Interviewer: The target is a bacterial DUF4440 domain-containing protein, with this sequence: MEISIQTQEIESLEKQLIEAIKKSDIPFLESVIHEDLRFIAPNGLIVTKEMDLDSHKNKTMLVESIVSKLEEIQIINDTAIVLIVYDTKGTMLGNPIEGRFRYLRVWKQFSNGYQIIAGSCIKIES

The starting binder is a nanobody, numbered sequentially along its chain: QVQLQESGGGLVQAGGSLRLSCAASGSTLKGVQVGWYRQAPGKQREFVAISYKGSTEYAGSVKGRFTISRDNAKNTVYLQMNSLEPEDTAVYYCNVQGVFGDYWGQGTQVTVSA

Predicted structure:
Amino acid sequence: MEISIQTQEIESLEKQLIEAIKKSDIPFLESVIHEDLRFIAPNGLIVTKEMDLDSHKNKTMLVESIVSKLEEIQIINDTAIVLIVYDTKGTMLGNPIEGRFRYLRVWKQFSNGYQIIAGSCIKIES
Amino acid sequence: QVQLQESGGGLVQAGGSLRLSCAASGSTLKGVQVGWYRQAPGKQREFVAISYKGSTEYAGSVKGRFTISRDNAKNTVYLQMNSLEPEDTAVYYCNVQGVFGDYWGQGTQVTVSA
Repeated sequence: MEISIQTQEIESLEKQLIEAIKKSDIPFLESVIHEDLRFIAPNGLIVTKEMDLDSHKNKTMLVESIVSKLEEIQIINDTAIVLIVYDTKGTMLGNPIEGRFRYLRVWKQFSNGYQIIAGSCIKIES
Repeated sequence: QVQLQESGGGLVQAGGSLRLSCAASGSTLKGVQVGWYRQAPGKQREFVAISYKGSTEYAGSVKGRFTISRDNAKNTVYLQMNSLEPEDTAVYYCNVQGVFGDYWGQGTQVTVSA
């Protein structure tokens, strides 16, 4: 098997992810999030796959808009490290989310496709 | 916007029991991590218990004596406190955590007399 992550593939997945987040597209999110995901939220909460999917399923997080700026994709063997900024509007637990957030997201190539295995997010303007 | 209201605190003798309640409004708690923390005078706020769906975790000092539970119909979280000790004296806070923020109640005082 040739291990050859293409930047274009990761860019495409990142665009699809944005749409899936806005639409709460559970099938897509289930397909790209690794079962052992660990994601650190801006408030320090460690978010698992189940927690992330629940926020969409139960509509406790609703993302209305994202304007993104891709800052960097670094390919390291079967792994892609993505830095991307989202200008986000939406709600969490009925409270407004409005701000600019820098995400670090790690994609890993598996035999059945790419999955997000780790990430973090910080607010960079308020 | 989610709002949390704690109740059930009070004065109790050592060895006694209390049940704390935390009623939520403005959002469902379904699929949300909820917890109890406490703060004794002059000390930092410390973890007591958390619940996520059927999973629970407790601070070592309260394990076996305290039980966190939920009532989905009432959108309410409980902390059953048994075998209370003077060292359990504190203001107890309900907490819910979302991905982009967490929310606290105003607290309820628990005082355990020797």

All structures and binding outcomes here are computed predictions, not measurements.

The first edit to the binder is F100S, in CDR3, where Phe100 rests against target Pro42, Ile97 and Phe101. Does it strengthen or weaken the complex?

Designer: It weakens the predicted complex greatly, and the variant has no reliable placement on the target. Serine is small and polar, so it probably cannot cover the hydrophobic patch that the ring occupies. Phe100 stays.

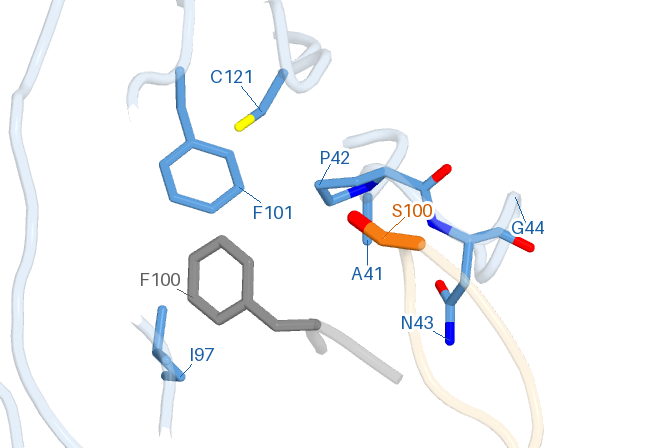
F100S laid onto the earlier pose, with the old side chain gray, the new one orange, and target residues, including Pro42, Ile97 and Phe101, blue. Throughout, dashed lines are the polar contacts of just the one model drawn; the discussion ignores those that don't recur across predictions.

Interviewer: Binder Lys30, in CDR1, touches target Asn58 and hydrogen-bonds to it through the backbone. Binder Lys53, in CDR2, forms salt bridges with target Glu50 and Asp54. How do you rate K30I and K53R together?

Designer: Beneficial, by the prediction, and both enter the working design. Ile30 and Arg53 keep the same contacts as the lysines. Arginine's broad charged group may span the two acids better, but this variant alone cannot divide the credit.

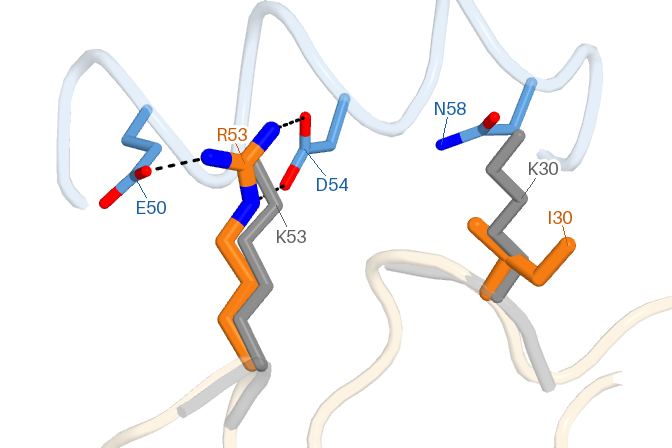
K30I and K53R with target Glu50, Asp54 and Asn58.

Interviewer: Suppose F100I replaces the ring lying on target Pro42, Ile97 and Phe101. Would this be a poorer binder?

Designer: Yes, a far poorer one is expected. Ile100 keeps only target Phe101, and a backbone hydrogen bond gained from binder Gly101 to target Asn43 does not compensate. Being hydrophobic seems insufficient without the ring's reach and flat face.

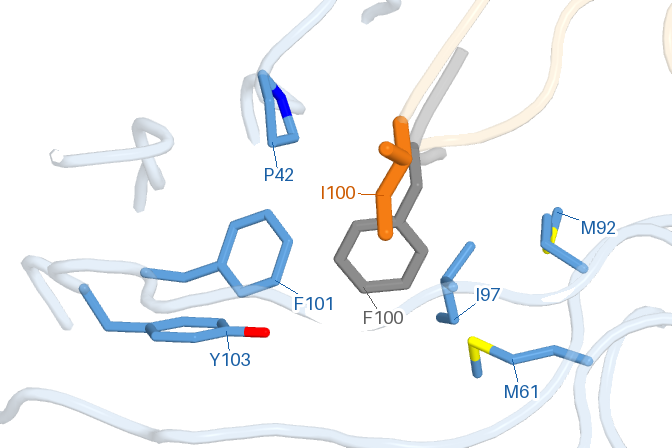
F100I with target Pro42, Met92, Ile97 and Phe101.

Interviewer: R53K restores lysine where arginine pairs with target Glu50 and Asp54, leaving binder Ile30 in place. Does that hurt or help?

Designer: It hurts predicted binding. Lysine makes both salt bridges too, so the contacts don't explain the difference, though arginine may offer better hydrogen-bond geometry. This does isolate Arg53 as useful, and it stays.

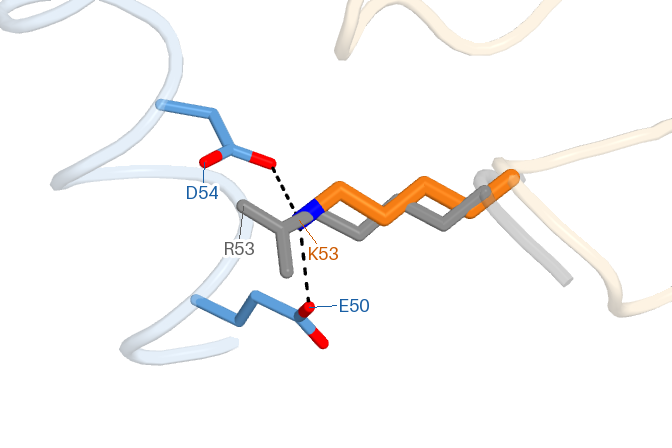
R53K with target Glu50 and Asp54.

Interviewer: In CDR3, binder Asp102 hydrogen-bonds to target Asn43. Does D102S strengthen or weaken the complex?

Designer: It weakens it sharply in the model. Ser102 only grazes Asn43, although binder Gly101 gains a backbone bond to that residue. The shorter, uncharged serine is probably a poorer partner for the target's amide.

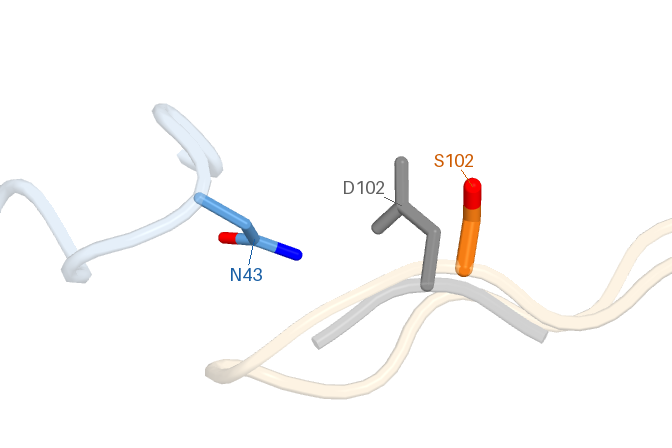
D102S with target Asn43.

Interviewer: Rate R53Y combined with G98N. The arginine bridges target Glu50 and Asp54, while the backbone of binder Gly98, in CDR3, bonds to target Asn43.

Designer: Very harmful, according to the prediction. No dependable binding arrangement emerges. Tyrosine gives up the positive charge and asparagine adds a polar group to the loop, so either or both could be responsible.

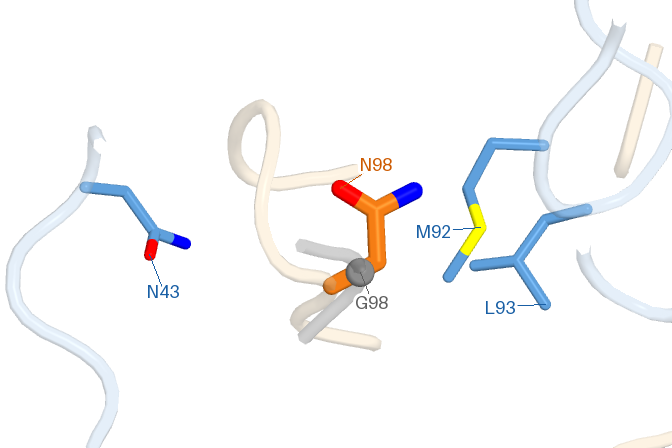
G98N with target Asn43, Met92 and Leu93.

Interviewer: Suppose R53L alone replaces the arginine facing target Glu50 and Asp54. Would binding be poorer?

Designer: Yes, it is predicted to be much poorer, with no convincing fit to the target. Leucine cannot form salt bridges. Together with the milder loss for lysine, that suggests this acidic spot needs a positive partner.

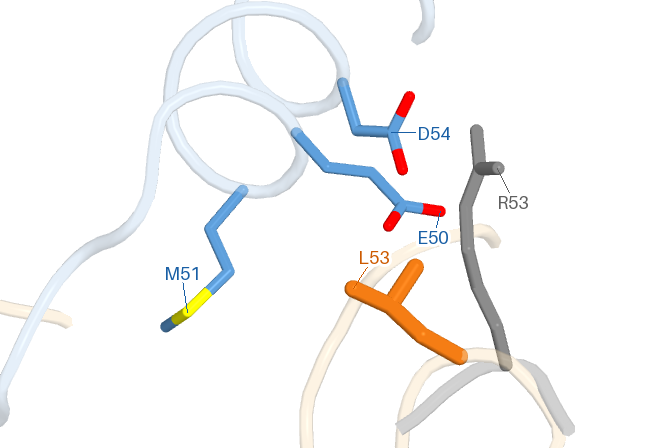
R53L with target Glu50, Met51 and Asp54.

Interviewer: Next door, binder Tyr52 lies against target Glu50 and Met51, hydrogen-bonding to their backbone and to target Asp54. Say whether Y52F hurts or helps.

Designer: It hurts badly in the prediction, and the binder's position becomes uncertain. Phenylalanine lacks only the hydroxyl, so that group's hydrogen bonds likely anchor CDR2 to the target helix.

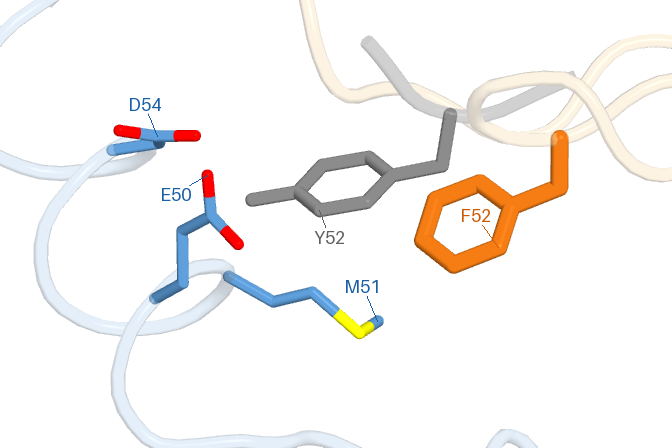
Y52F with target Glu50, Met51 and Asp54.

Interviewer: Binder Gly31, in CDR1, just brushes target Asp54 and Asn58. Does G31M strengthen or weaken the complex?

Designer: It weakens the modelled complex considerably. Met31 reaches target Asp54, but binder Val32 loses target Thr60 and binder Val99 loses target Ala41. A long nonpolar chain is a poor match for an acid, and its bulk may displace the loops.

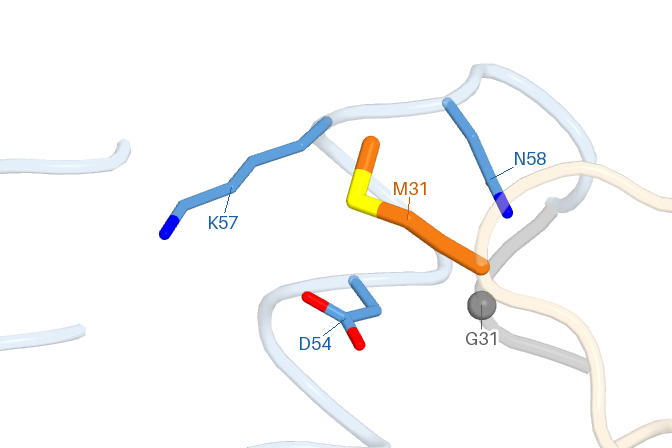
G31M with target Asp54, Lys57 and Asn58.

Interviewer: How would you rate V32I? This CDR1 valine sits against target Thr60 and Leu93.

Designer: Most likely neutral, as computed. Ile32 touches the same pair, while binder Val99 loses contact with target Met92. The extra carbon seems to fit without adding anything, so the working design keeps valine.

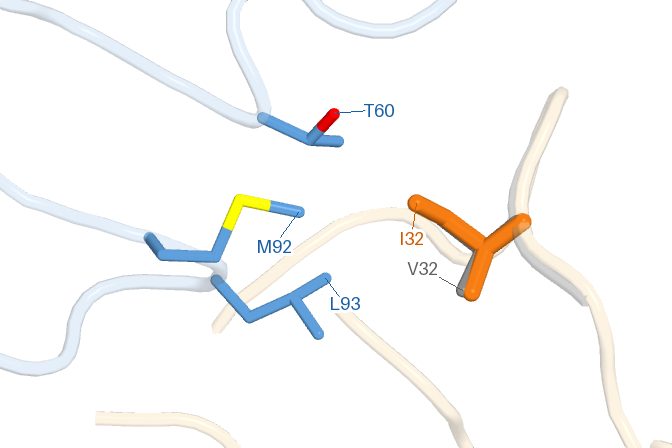
V32I with target Thr60, Met92 and Leu93.

Interviewer: Binder Gln97, in CDR3, leans on target Leu45. With Q97L present, would the nanobody bind more poorly?

Designer: Yes, far more poorly by the prediction, which finds no trustworthy pose. The contact with Leu45 doesn't explain this, since two leucines should be compatible. Glutamine's length or polar tip may support the loop's shape.

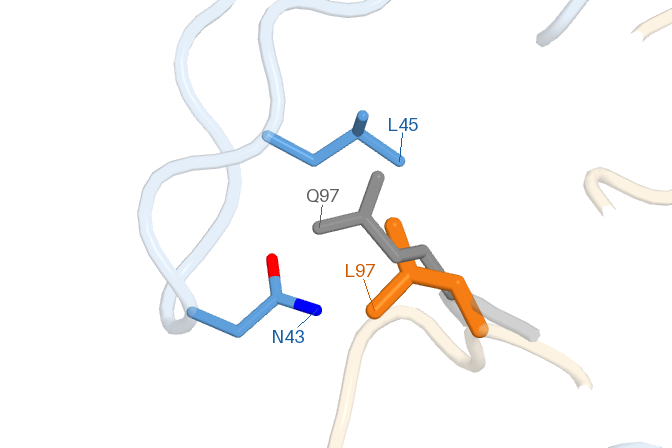
Q97L with target Asn43 and Leu45.

Interviewer: Binder Thr28, in CDR1, skims target Asn58, Thr60 and Leu93, and binder Gly98 has its backbone bond to target Asn43. Do T28H and G98H together hurt or help?

Designer: Neither, as predicted binding hardly changes. His28 contacts target Asn58 and bonds to its backbone. His98 keeps the Asn43 bond, touches target Ser55, Thr60, Met92 and Leu93, and hydrogen-bonds to Thr60. Binder Gly101 gains a bond to Asn43, but binder Asp102 loses its own, and binder Val99 leaves target Ala41 and Met92. Gains and losses apparently cancel, and neither edit is kept.

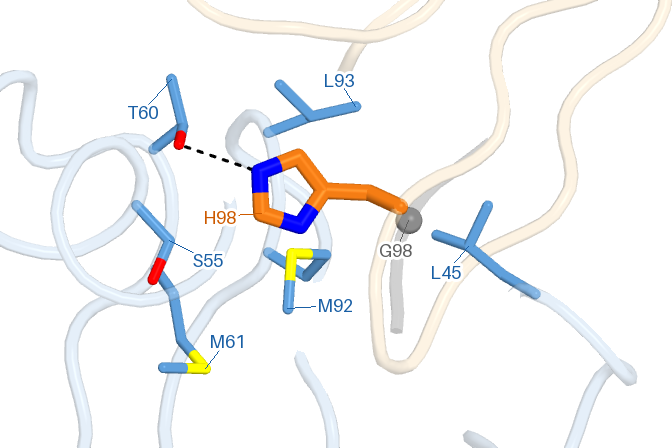
G98H with target Ser55, Thr60, Met92 and Leu93.

Interviewer: G98A adds just a methyl group to that glycine bonded to target Asn43. Does it strengthen or weaken the complex?

Designer: It strengthens the predicted complex and joins the working design. Ala98 retains the bond and meets target Met92. Binder Val99 shifts from Met92 to target Val47, and binder Gly101 replaces Asp102 in bonding to Asn43. The methyl probably fills a small gap and may steady the loop.

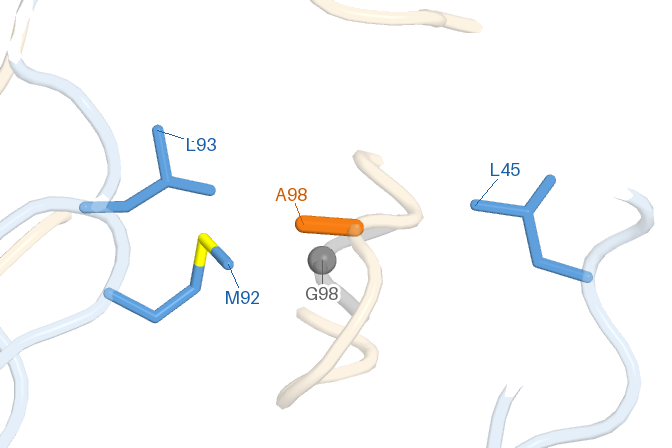
G98A with target Leu45, Met92 and Leu93.

Interviewer: Rate Q97N with A98P. The glutamine contacts target Leu45, and the alanine contacts target Asn43 and Met92.

Designer: Strongly harmful, the model suggests. Asn97 scarcely reaches target Asn43 and Leu45. Pro98 keeps alanine's contacts and adds target Leu93, which binder Val32 loses. The shorter amide, proline's rigid backbone or both could be at fault.

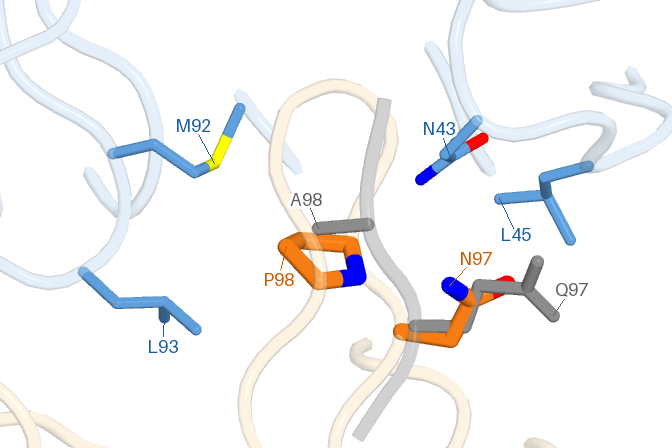
Q97N and A98P with target Asn43, Leu45, Met92 and Leu93.

Interviewer: Binder Gln33, in CDR1, makes only glancing contact with target Leu45 and Met51. Would Q33L make a poorer binder?

Designer: No, it is expected to be about as good as before. Leu33 is similarly peripheral, and binder Val32 loses target Thr60. The position seems too distant for added hydrophobicity to pay off, so Gln33 stays.

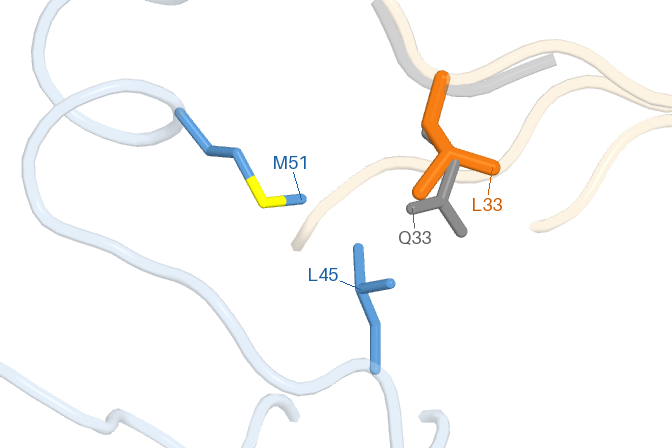
Q33L with target Leu45 and Met51.

Interviewer: Say whether S27A with R53L hurts or helps. Binder Ser27, in CDR1, touches target Leu93, and the arginine pairs with target Glu50 and Asp54.

Designer: The pair hurts predicted binding severely and leaves no reliable pose. R53L alone does the same in an earlier variant, so losing the salt bridges is probably enough. The effect of S27A cannot be separated out.

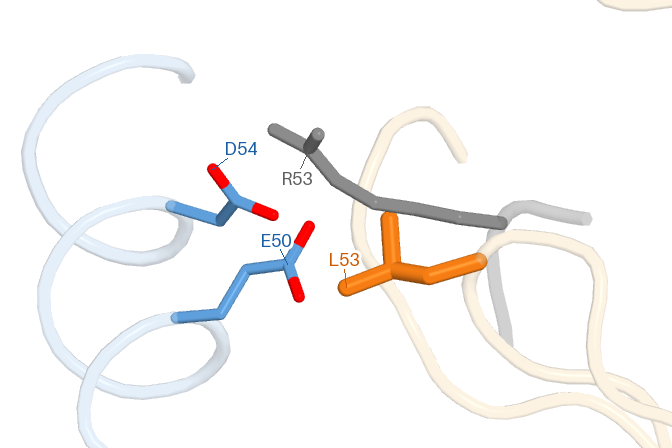
R53L with target Glu50 and Asp54.

Interviewer: In CDR3, binder Val99 now rests on target Ala41 and Val47. Does V99F strengthen or weaken the complex?

Designer: It strengthens it in the model and is carried forward. Phe99 keeps Ala41 and trades Val47 for target Phe39, Pro42, Tyr103 and Cys121. The ring appears to fill a largely hydrophobic pocket on the target's strands, beyond valine's reach.

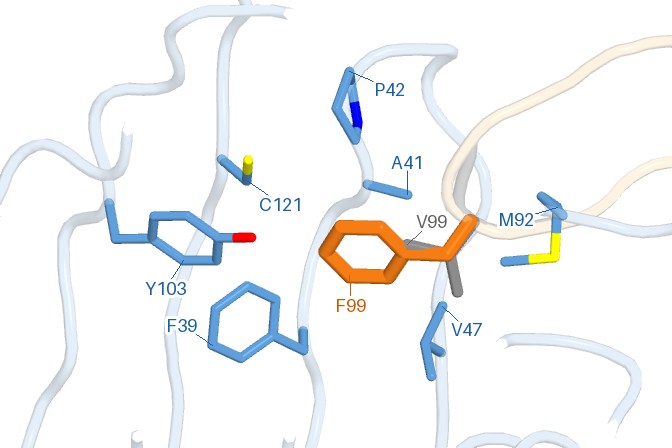
V99F with target Phe39, Ala41, Pro42, Tyr103 and Cys121.

Interviewer: Binder Phe100 now nestles among target Met61, Met92, Ile97 and Phe101. How do you rate F100H?

Designer: Very harmful to predicted binding. His100 keeps those contacts except Met61, and binder Ala98 gains target Leu93. Histidine is flat too, but its smaller, polar ring is probably costly to bury in such oily surroundings.

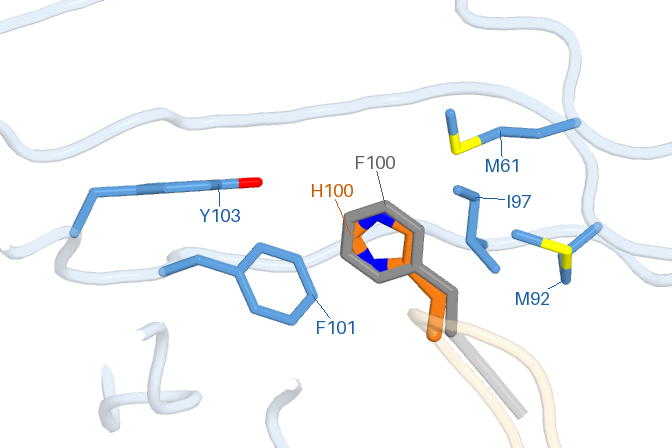
F100H with target Met61, Met92, Ile97 and Phe101.

Interviewer: Suppose Y52T replaces the tyrosine bonded to target Glu50, Met51 and Asp54. Would the binder be poorer?

Designer: Yes, poorer as modelled. Thr52 touches only Met51, without those hydrogen bonds. Binder Gln33, Ala98 and Phe100 gain contact with target Leu45, Leu93 and Pro42, respectively, while binder Ile30 and Tyr103 lose bonds to target Asn58 and Met92. Threonine's hydroxyl likely cannot reach as far as tyrosine's. The new packing may make this milder than Y52F, though the two arise in different working designs.

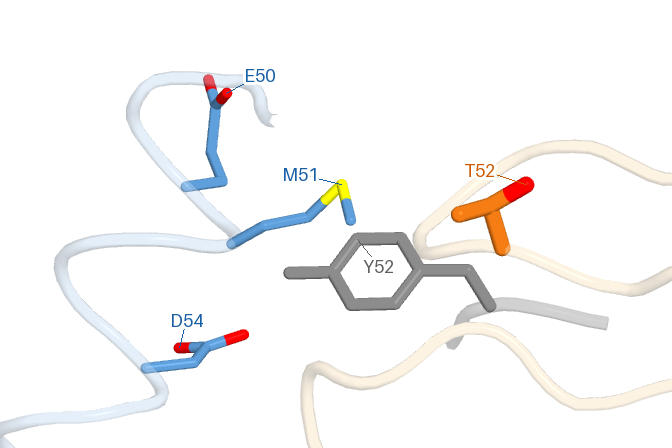
Y52T with target Glu50, Met51 and Asp54.

Interviewer: Which design is best overall?

Designer: The one carrying K30I, K53R, G98A and V99F. It is predicted to bind far better than the starting nanobody, and its interface is modelled with confidence.

Its sequence is: QVQLQESGGGLVQAGGSLRLSCAASGSTLIGVQVGWYRQAPGKQREFVAISYRGSTEYAGSVKGRFTISRDNAKNTVYLQMNSLEPEDTAVYYCNVQAFFGDYWGQGTQVTVSA

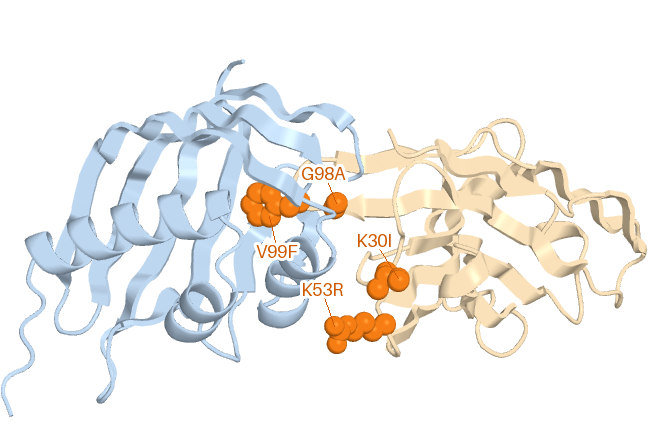
The final complex, with the target pale blue, the binder pale orange, and side chains that differ from the start as orange spheres.

Interviewer: What does this target want from a binder?

Designer: The predictions favor hydrophobic rings in CDR3 and polar anchors in CDR2. Phenylalanines at binder positions 99 and 100 cover the target's nonpolar strand surface, beside a small alanine at 98 and glutamine at 97. Against the helix bearing target Glu50 and Asp54, they favor tyrosine at 52, hydroxyl included, and a positive charge at 53, preferably arginine. Around these, binder Val2, Ser27, Val32 and Tyr103 gather on target Leu93.

They argue against smaller or polar residues at binder position 100, an uncharged one at 53, bulk at 31, leucine at 97 and serine in place of Asp102. Additional contacts appear worthwhile only when the rest of the interface still fits well.